The starting design is a nanobody directed at an Antitoxin Xre/MbcA/ParS-like toxin-binding domain-containing protein from Rhodococcus.

Target sequence: MLYPNHPDADLRLKALREKVSLIRLPRGLNWEYPAFQFDIAARAVIPIAAYANVDLKAETDPWGALAWWETPIRIAGAQTPLELLARGQLTTRLVDILTAMRRQAM

Starting nanobody: QVQLVESGGGLVQAGGSLRLSCAASGSISSINFMGWYRQAPGKERELVAAITRSGLYSYYADSVKGRFTISRDNAKNTVYLQMNSLKPEDTAVYYCAAGRRFGNRDYWGQGTQVTVSS

Here is the predicted structure of the unmutated complex.
Amino acid sequence: MLYPNHPDADLRLKALREKVSLIRLPRGLNWEYPAFQFDIAARAVIPIAAYANVDLKAETDPWGALAWWETPIRIAGAQTPLELLARGQLTTRLVDILTAMRRQAM
Amino acid sequence: QVQLVESGGGLVQAGGSLRLSCAASGSISSINFMGWYRQAPGKERELVAAITRSGLYSYYADSVKGRFTISRDNAKNTVYLQMNSLKPEDTAVYYCAAGRRFGNRDYWGQGTQVTVSS
């Protein structure tokens, strides 16, 4: 029990069976699943987070995906995608714009 | 453009503890990861631990898992490495590192010596 707000095993298994794109980080013999990707009360993966994680290739580059989620966005008043997600302001259109900008900056 | 200053190294007996600090200054808004590498004499520098900008997510090398803890105080722009249950094989110069990408080595500190006696 080292991860407060970590999704439980049933939610993680459901997400894996539905092939939802998720960030997961190695933790010894186990995986840490960053909690922001889940609506724990609704016991579901947040759809816009899964959508963004596809473009970010979260399954193969989890640390790069995390960096994107935590990077302040100049055109959004230095808010991060994580902050926009928490406020309900992250849309597929905004994700598409931001991931396109990331690819061009690379 | 980023300065990293390590402190907290020293000599300690096996089984003991040390806490390393790394204070970051300068253009730190571009830094997504901070962490520590270590280099023992005659060996390659290896990534020991890293932490994200938020301080919520961390990486540990297998050799230190369960013994070392990385943490971050964003108000002070300082990253800490708490090293417990130290072993002689932990003896090395520990370098703070920071960068944009995971495992990135854009900026380095000057290093702090950690010596663990048997």

Residues are numbered sequentially along each chain, not by an antibody scheme. Every structure and outcome here is computed, and nothing has been measured.

The nanobody sits against a helical stretch of the target that carries W63, L66, A67 and E70. In CDR1, N32 and F33 lie on target A67, and F33 also meets target W63, as do T52 and Y59 in CDR2 and F102 in CDR3. The binder's T52, R53 and S54 hydrogen-bond to target E70, while its Y57 covers target L25, P34 and L66. Framework K65 rests on target G28. Each trial alters the incumbent, the best design so far, and is compared with it.

## Trial 1: S54->G

S54 in CDR2 lies against target E70 and hydrogen-bonds to it through both side chain and backbone. With glycine here, the design is predicted to bind far worse. It has no reliable placement on the target. Glycine removes a hydroxyl suited to a carboxylate and adds flexibility, and either could unsettle the loop.

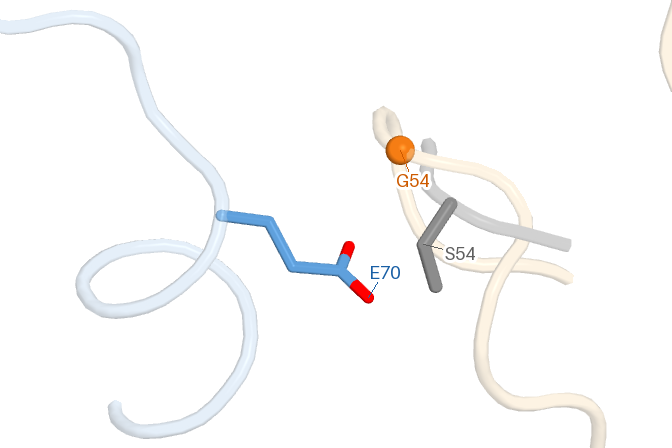
S54->G beside target E70, with the old side chain in gray, the new one in orange and target residues in blue. Here and below, any dashes link polar atoms that lie close in one sampled model; the discussion ignores those that don't recur across predictions.

## Trial 2: G103->Q

G103 in CDR3 has no persistent contact with the target. Glutamine is predicted to be tolerated, scoring about level with the incumbent, and is not adopted. It finds no lasting partner either, which probably explains the lack of effect.

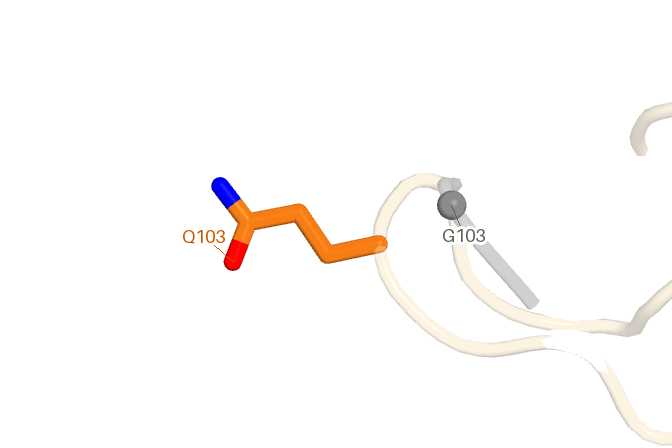
G103->Q, with no target residue near enough to draw.

## Trial 3: R53->N + Y57->H

In CDR2, R53 makes a backbone hydrogen bond to target E70 and leans on target P72, while Y57 covers target L25, P34 and L66. The pair comes out far behind in the prediction, and the binding mode becomes uncertain. Both replacements are shorter and may leave nonpolar surface uncovered, but their effects cannot be separated.

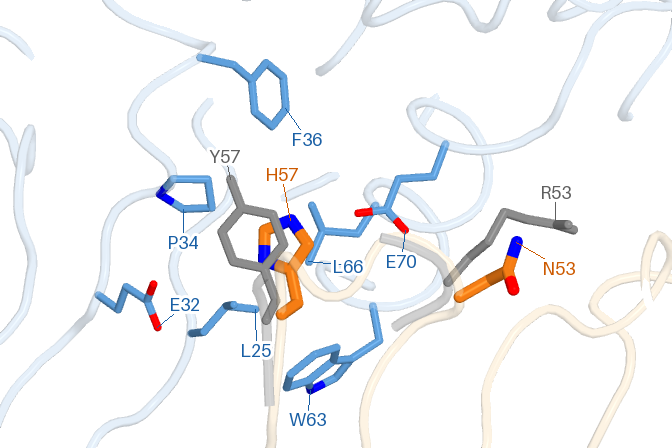
R53->N + Y57->H overlaid on the earlier pose, with target residues including L25, P34, L66 and E70.

## Trial 4: F102->L

The binder's F102, in CDR3, rests on target W63. The predicted effect of leucine is positive, and this design becomes the incumbent. L102 keeps the contact, and the binder's Y57 now reaches target W63 too. A smaller, more flexible hydrophobic side chain may let the loops settle more closely around the indole ring.

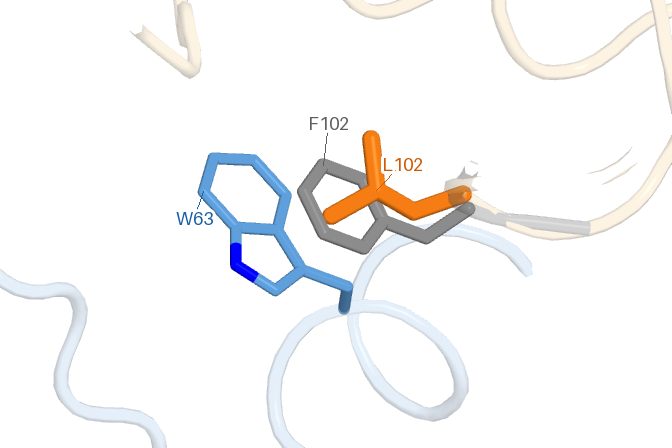
F102->L next to target W63.

## Trial 5: F33->P

F33 in CDR1 lies across target W63 and A67. Proline is predicted to be severely damaging, and no dependable complex emerges. Losing the broad aromatic face against the helix is a likely cause, and proline also constrains the backbone.

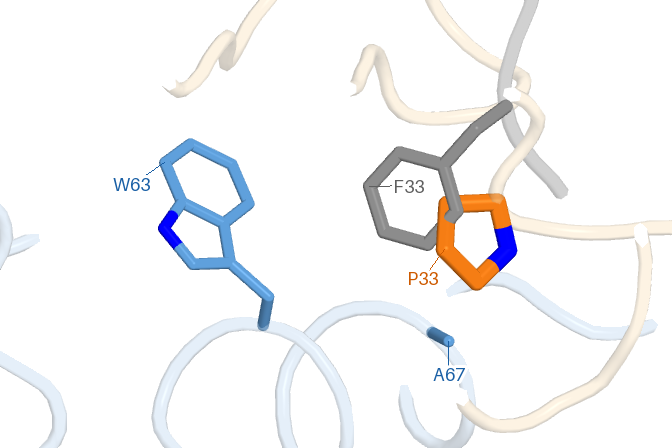
F33->P with target W63 and A67.

## Trial 6: Y57->W

In the incumbent, Y57 of CDR2 spans target L25, E32, P34, W63 and L66. The tryptophan variant is far inferior by the score and cannot be positioned with confidence. Aromatic character alone seems insufficient, perhaps because the larger ring system fits poorly and lacks the tyrosine hydroxyl.

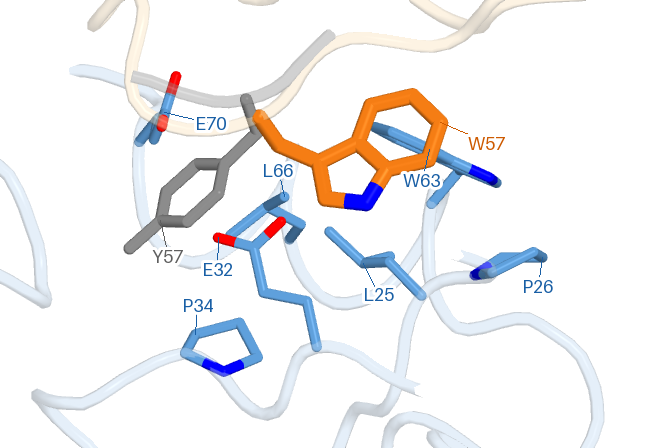
Y57->W overlaid on the earlier pose, among target residues including L25, E32, P34, W63 and L66.

## Trial 7: T52->H

T52 in CDR2 touches target W63 and hydrogen-bonds to target E70. With histidine, the design is predicted to bind much worse, and its orientation is unresolved. An imidazole can also donate a hydrogen bond, but it is probably too bulky for the space against the helix.

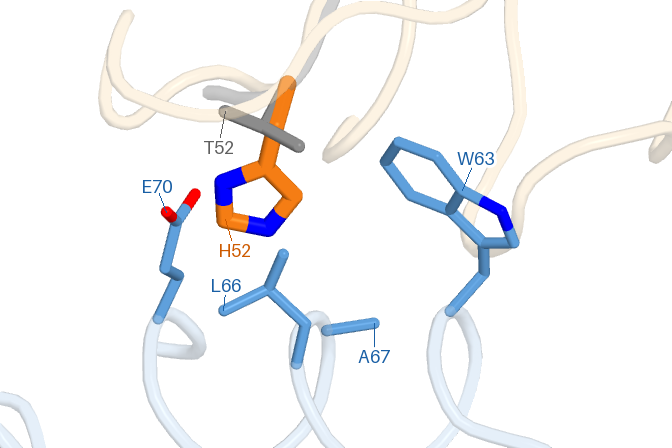
T52->H overlaid on the earlier pose, with target W63, L66, A67 and E70.

## Trial 8: S54->Y

The side chain and backbone of the binder's S54 both bond to target E70. The predicted effect of tyrosine is strongly negative, with no credible docking arrangement. Tyrosine retains a hydroxyl but holds it far from the backbone, presumably where it cannot reproduce the serine's bond.

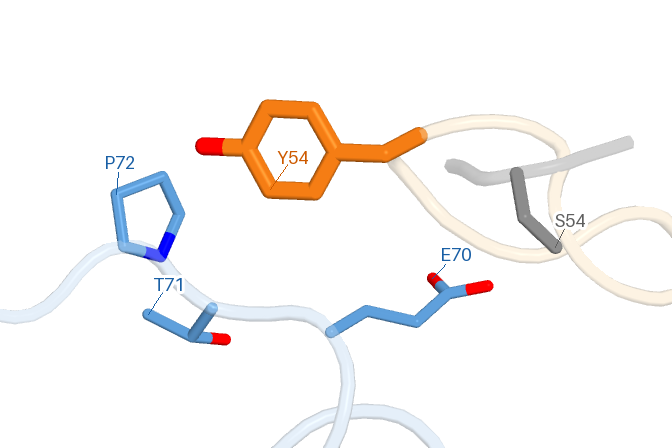
S54->Y near target E70, T71 and P72.

## Trial 9: F33->I

Isoleucine replaces the CDR1 phenylalanine that covers target W63 and A67. This variant comes out far behind in the prediction and has no well-defined position. Together with the proline result, this suggests that the site needs the reach and flat shape of the ring, beyond simple hydrophobicity.

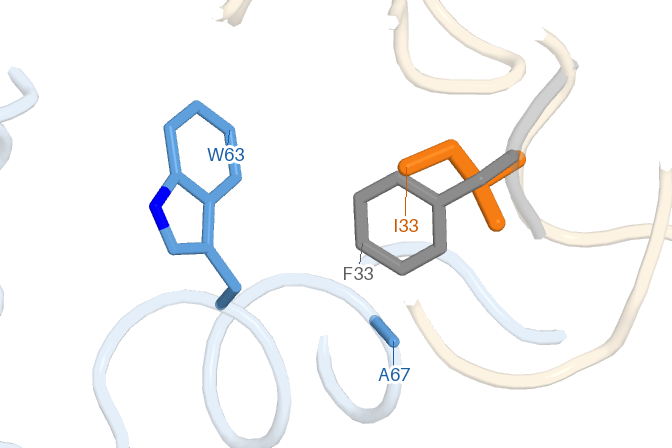
F33->I overlaid on the earlier pose, with target W63 and A67.

## Trial 10: S54->A + S58->G

Both changes fall in CDR2, where S54 bonds to target E70 and S58 only grazes target W63. Together they are predicted to be highly damaging, leaving the complex poorly determined. Loss of the S54 hydroxyl would fit the earlier results, although glycine at 58 may also loosen the backbone.

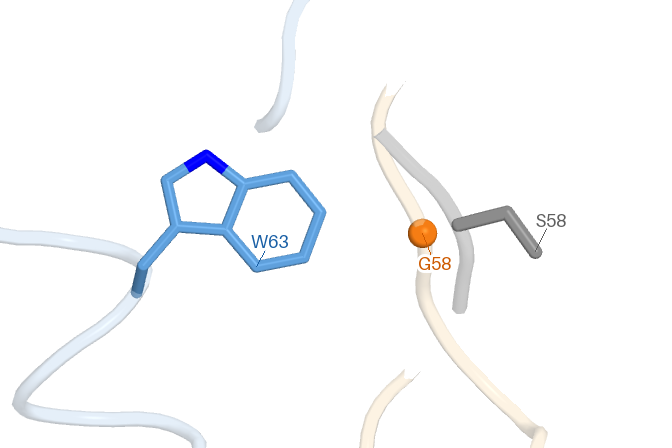
The S58->G change overlaid on the earlier pose, with target W63.

## Trial 11: T52->D + L102->F

The binder's T52 contacts target W63 and E70, and its L102 rests on target W63. The combination is far inferior by the score and yields no trustworthy pose. Because F102 simply restores the starting residue, which supported a defined interface, aspartate is the likelier cause. Its negative charge would be expected to repel target E70.

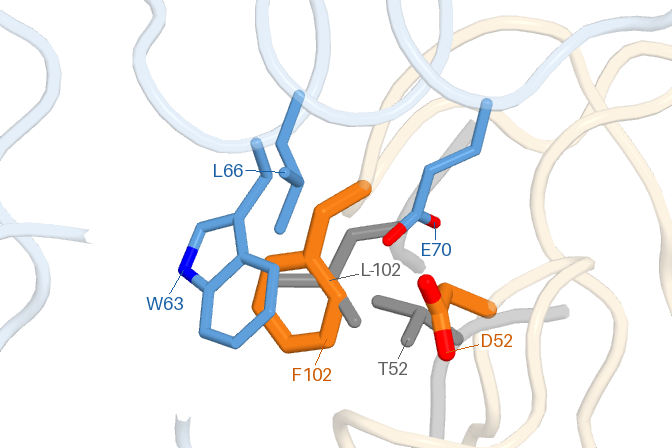
T52->D + L102->F with target W63, L66 and E70.

## Trial 12: Y57->L + S58->Q

In CDR2, Y57 lies over target L25, E32, P34, W63 and L66, and S58 brushes target W63. The double variant is predicted to bind far worse, and where it sits is unclear. Leucine may be too small to cover the tyrosine's patch, but a cost from glutamine cannot be excluded.

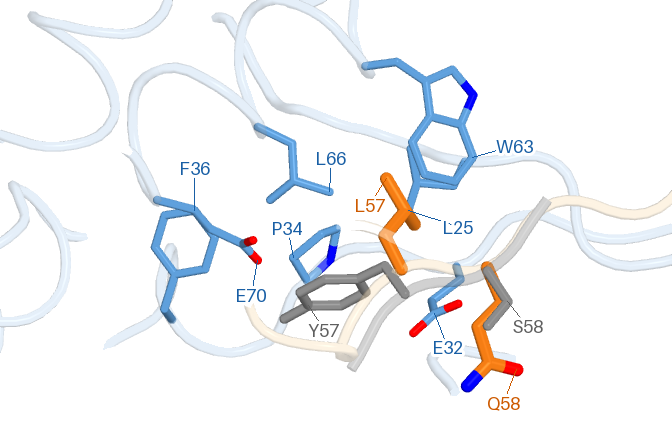
Y57->L + S58->Q overlaid on the earlier pose, with target residues including L25, P34, W63 and L66.

## Trial 13: S58->N

Here the binder's S58, with its marginal contact to target W63, changes alone. Asparagine comes out behind in the prediction and is not kept. The complex remains defined, and N58 gains a backbone hydrogen bond to target R27, so the contacts do not explain the decline.

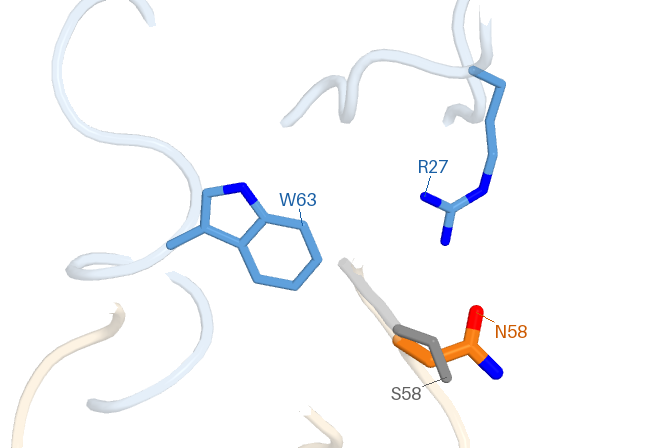
S58->N with target R27 and W63.

## Trial 14: S54->K

Lysine puts a positive charge in place of the CDR2 serine that bonds to target E70. The predicted effect is strongly negative, and no convincing placement is found. Although the charge complements glutamate, the long side chain probably overshoots a partner so close to the loop.

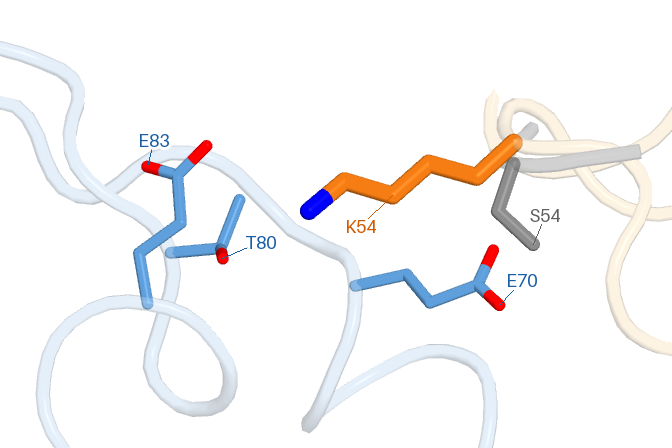
S54->K overlaid on the earlier pose, with target E70, T80 and E83.

## Trial 15: S54->Q

Glutamine offers a neutral hydrogen-bond donor in place of the binder's S54 hydroxyl at target E70. It is predicted to be very damaging, with the binder's position left in doubt. Polarity apparently does not suffice when the donor sits farther from the backbone.

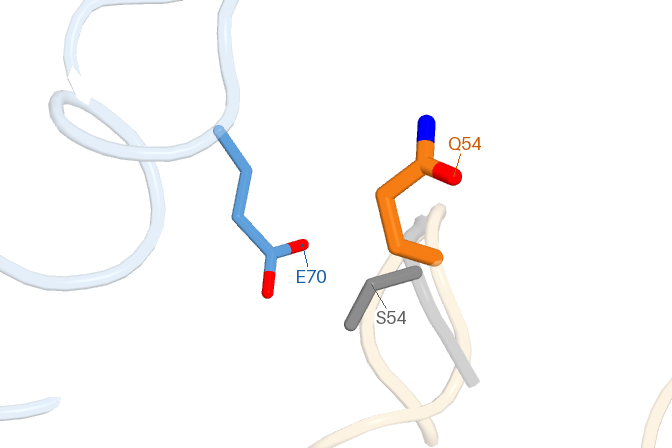
S54->Q overlaid on the earlier pose, beside target E70.

## Trial 16: S54->P

Proline replaces the binder's S54, whose backbone and hydroxyl both engage target E70. The variant is much inferior by the score and lacks a reliable binding mode. Proline has neither a hydroxyl nor a backbone NH, so it probably forfeits both bonds.

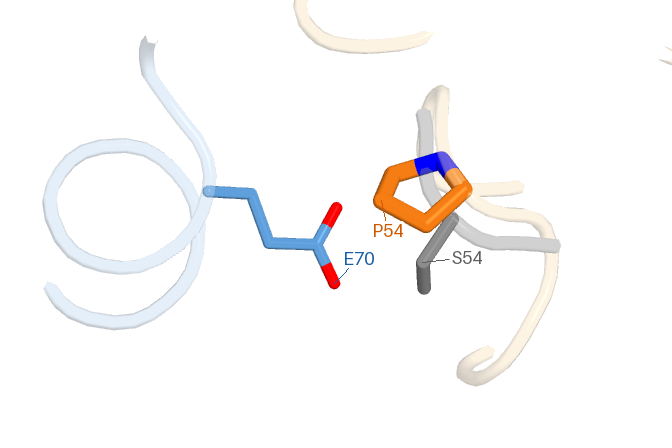
S54->P overlaid on the earlier pose, beside target E70.

## Trial 17: T52->G + G103->Q

T52 in CDR2 touches target W63 and bonds to target E70, whereas G103 in CDR3 has no stable contact. The pair is predicted to be advantageous and becomes the incumbent.

The pose shifts: G52 only skims target E70, and Q103 now lies against target W63. The binder's N32 trades packing on target A67 for a hydrogen bond to that residue's backbone and a contact with target E70. Its F33 leaves target W63 and gains target L66, and its R53 loses a hydrogen bond to the backbone of target E70.

Removing the threonine side chain may make room for the binder to reseat, bringing glutamine within reach of the tryptophan. G103->Q alone was neutral in an earlier background, but T52->G has no trial of its own, so the credit belongs to the pair.

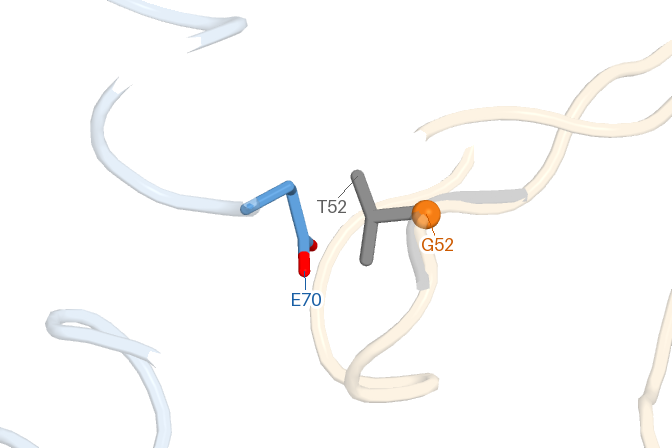
T52->G beside target E70, with the old binder overlaid on the new pose.

## Trial 18: R105->M

R105 in CDR3 makes no sustained contact with the target. The methionine variant is predicted to bind better and is carried forward. M105 has no steady partner either, so the effect appears indirect.

The binder's Y57 and Y59 gain contacts with target E32, and its K65 no longer sits near the like charge of target R27. However, its Y60 loses a backbone hydrogen bond and its D62 a salt bridge, both to target R27, and its R101 approaches the like charge of target R102. These mixed shifts do not clearly explain the gain.

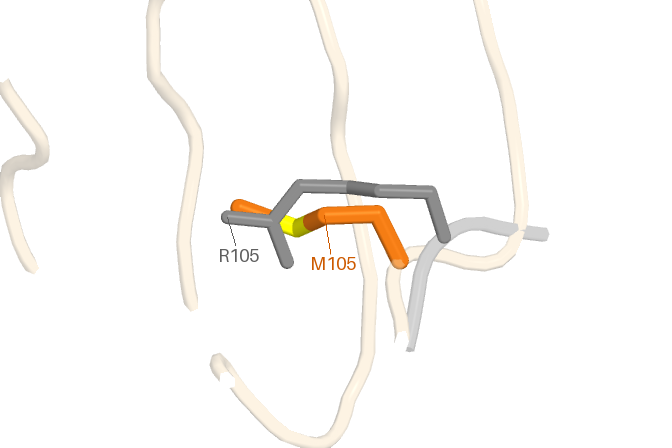
R105->M, with no target residue close enough to show.

## The final design and what the target favors

The best design combines T52->G, F102->L, G103->Q and R105->M. It comes out far ahead of the start in the prediction, with a confidently modelled interface.

Final nanobody: QVQLVESGGGLVQAGGSLRLSCAASGSISSINFMGWYRQAPGKERELVAAIGRSGLYSYYADSVKGRFTISRDNAKNTVYLQMNSLKPEDTAVYYCAAGRRLQNMDYWGQGTQVTVSS

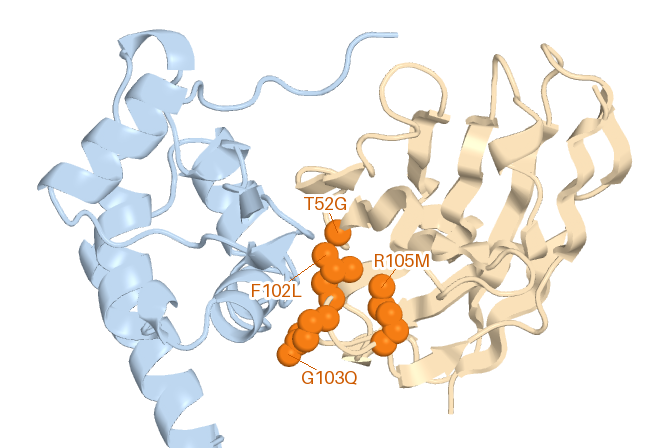
The whole final complex, with the target in pale blue, the binder in pale orange and side chains that differ from the start as orange spheres.

The predictions favor a binder built around the target helix from W63 to E70. Target E70 takes backbone hydrogen bonds from the binder's R53 and S54, plus one from the serine side chain. A short hydroxyl donor appears essential at 54, since glycine, tyrosine, lysine, glutamine and proline each fare far worse on their own.

Two aromatic residues of the binder are also favored. F33 covers target L66, A67 and E70, and neither proline nor isoleucine substitutes for it. Y57 lies on target P34, F36 and L66 and hydrogen-bonds to target R27 and E32, a mixed patch that suits tyrosine. At target W63, leucine is preferred to phenylalanine at binder position 102, with Q103 alongside when position 52 is glycine. Methionine is preferred to arginine at 105, for reasons that remain unclear.

Around this core, the binder's N32 bonds to target A67 and T71, its L56 meets target L82 and E83, and its R101 forms a salt bridge with target D61, though no trial tests these positions. The predictions argue against bulk or negative charge at binder position 52, tryptophan at 57, asparagine at 58, and any of the tested replacements for F33 or S54.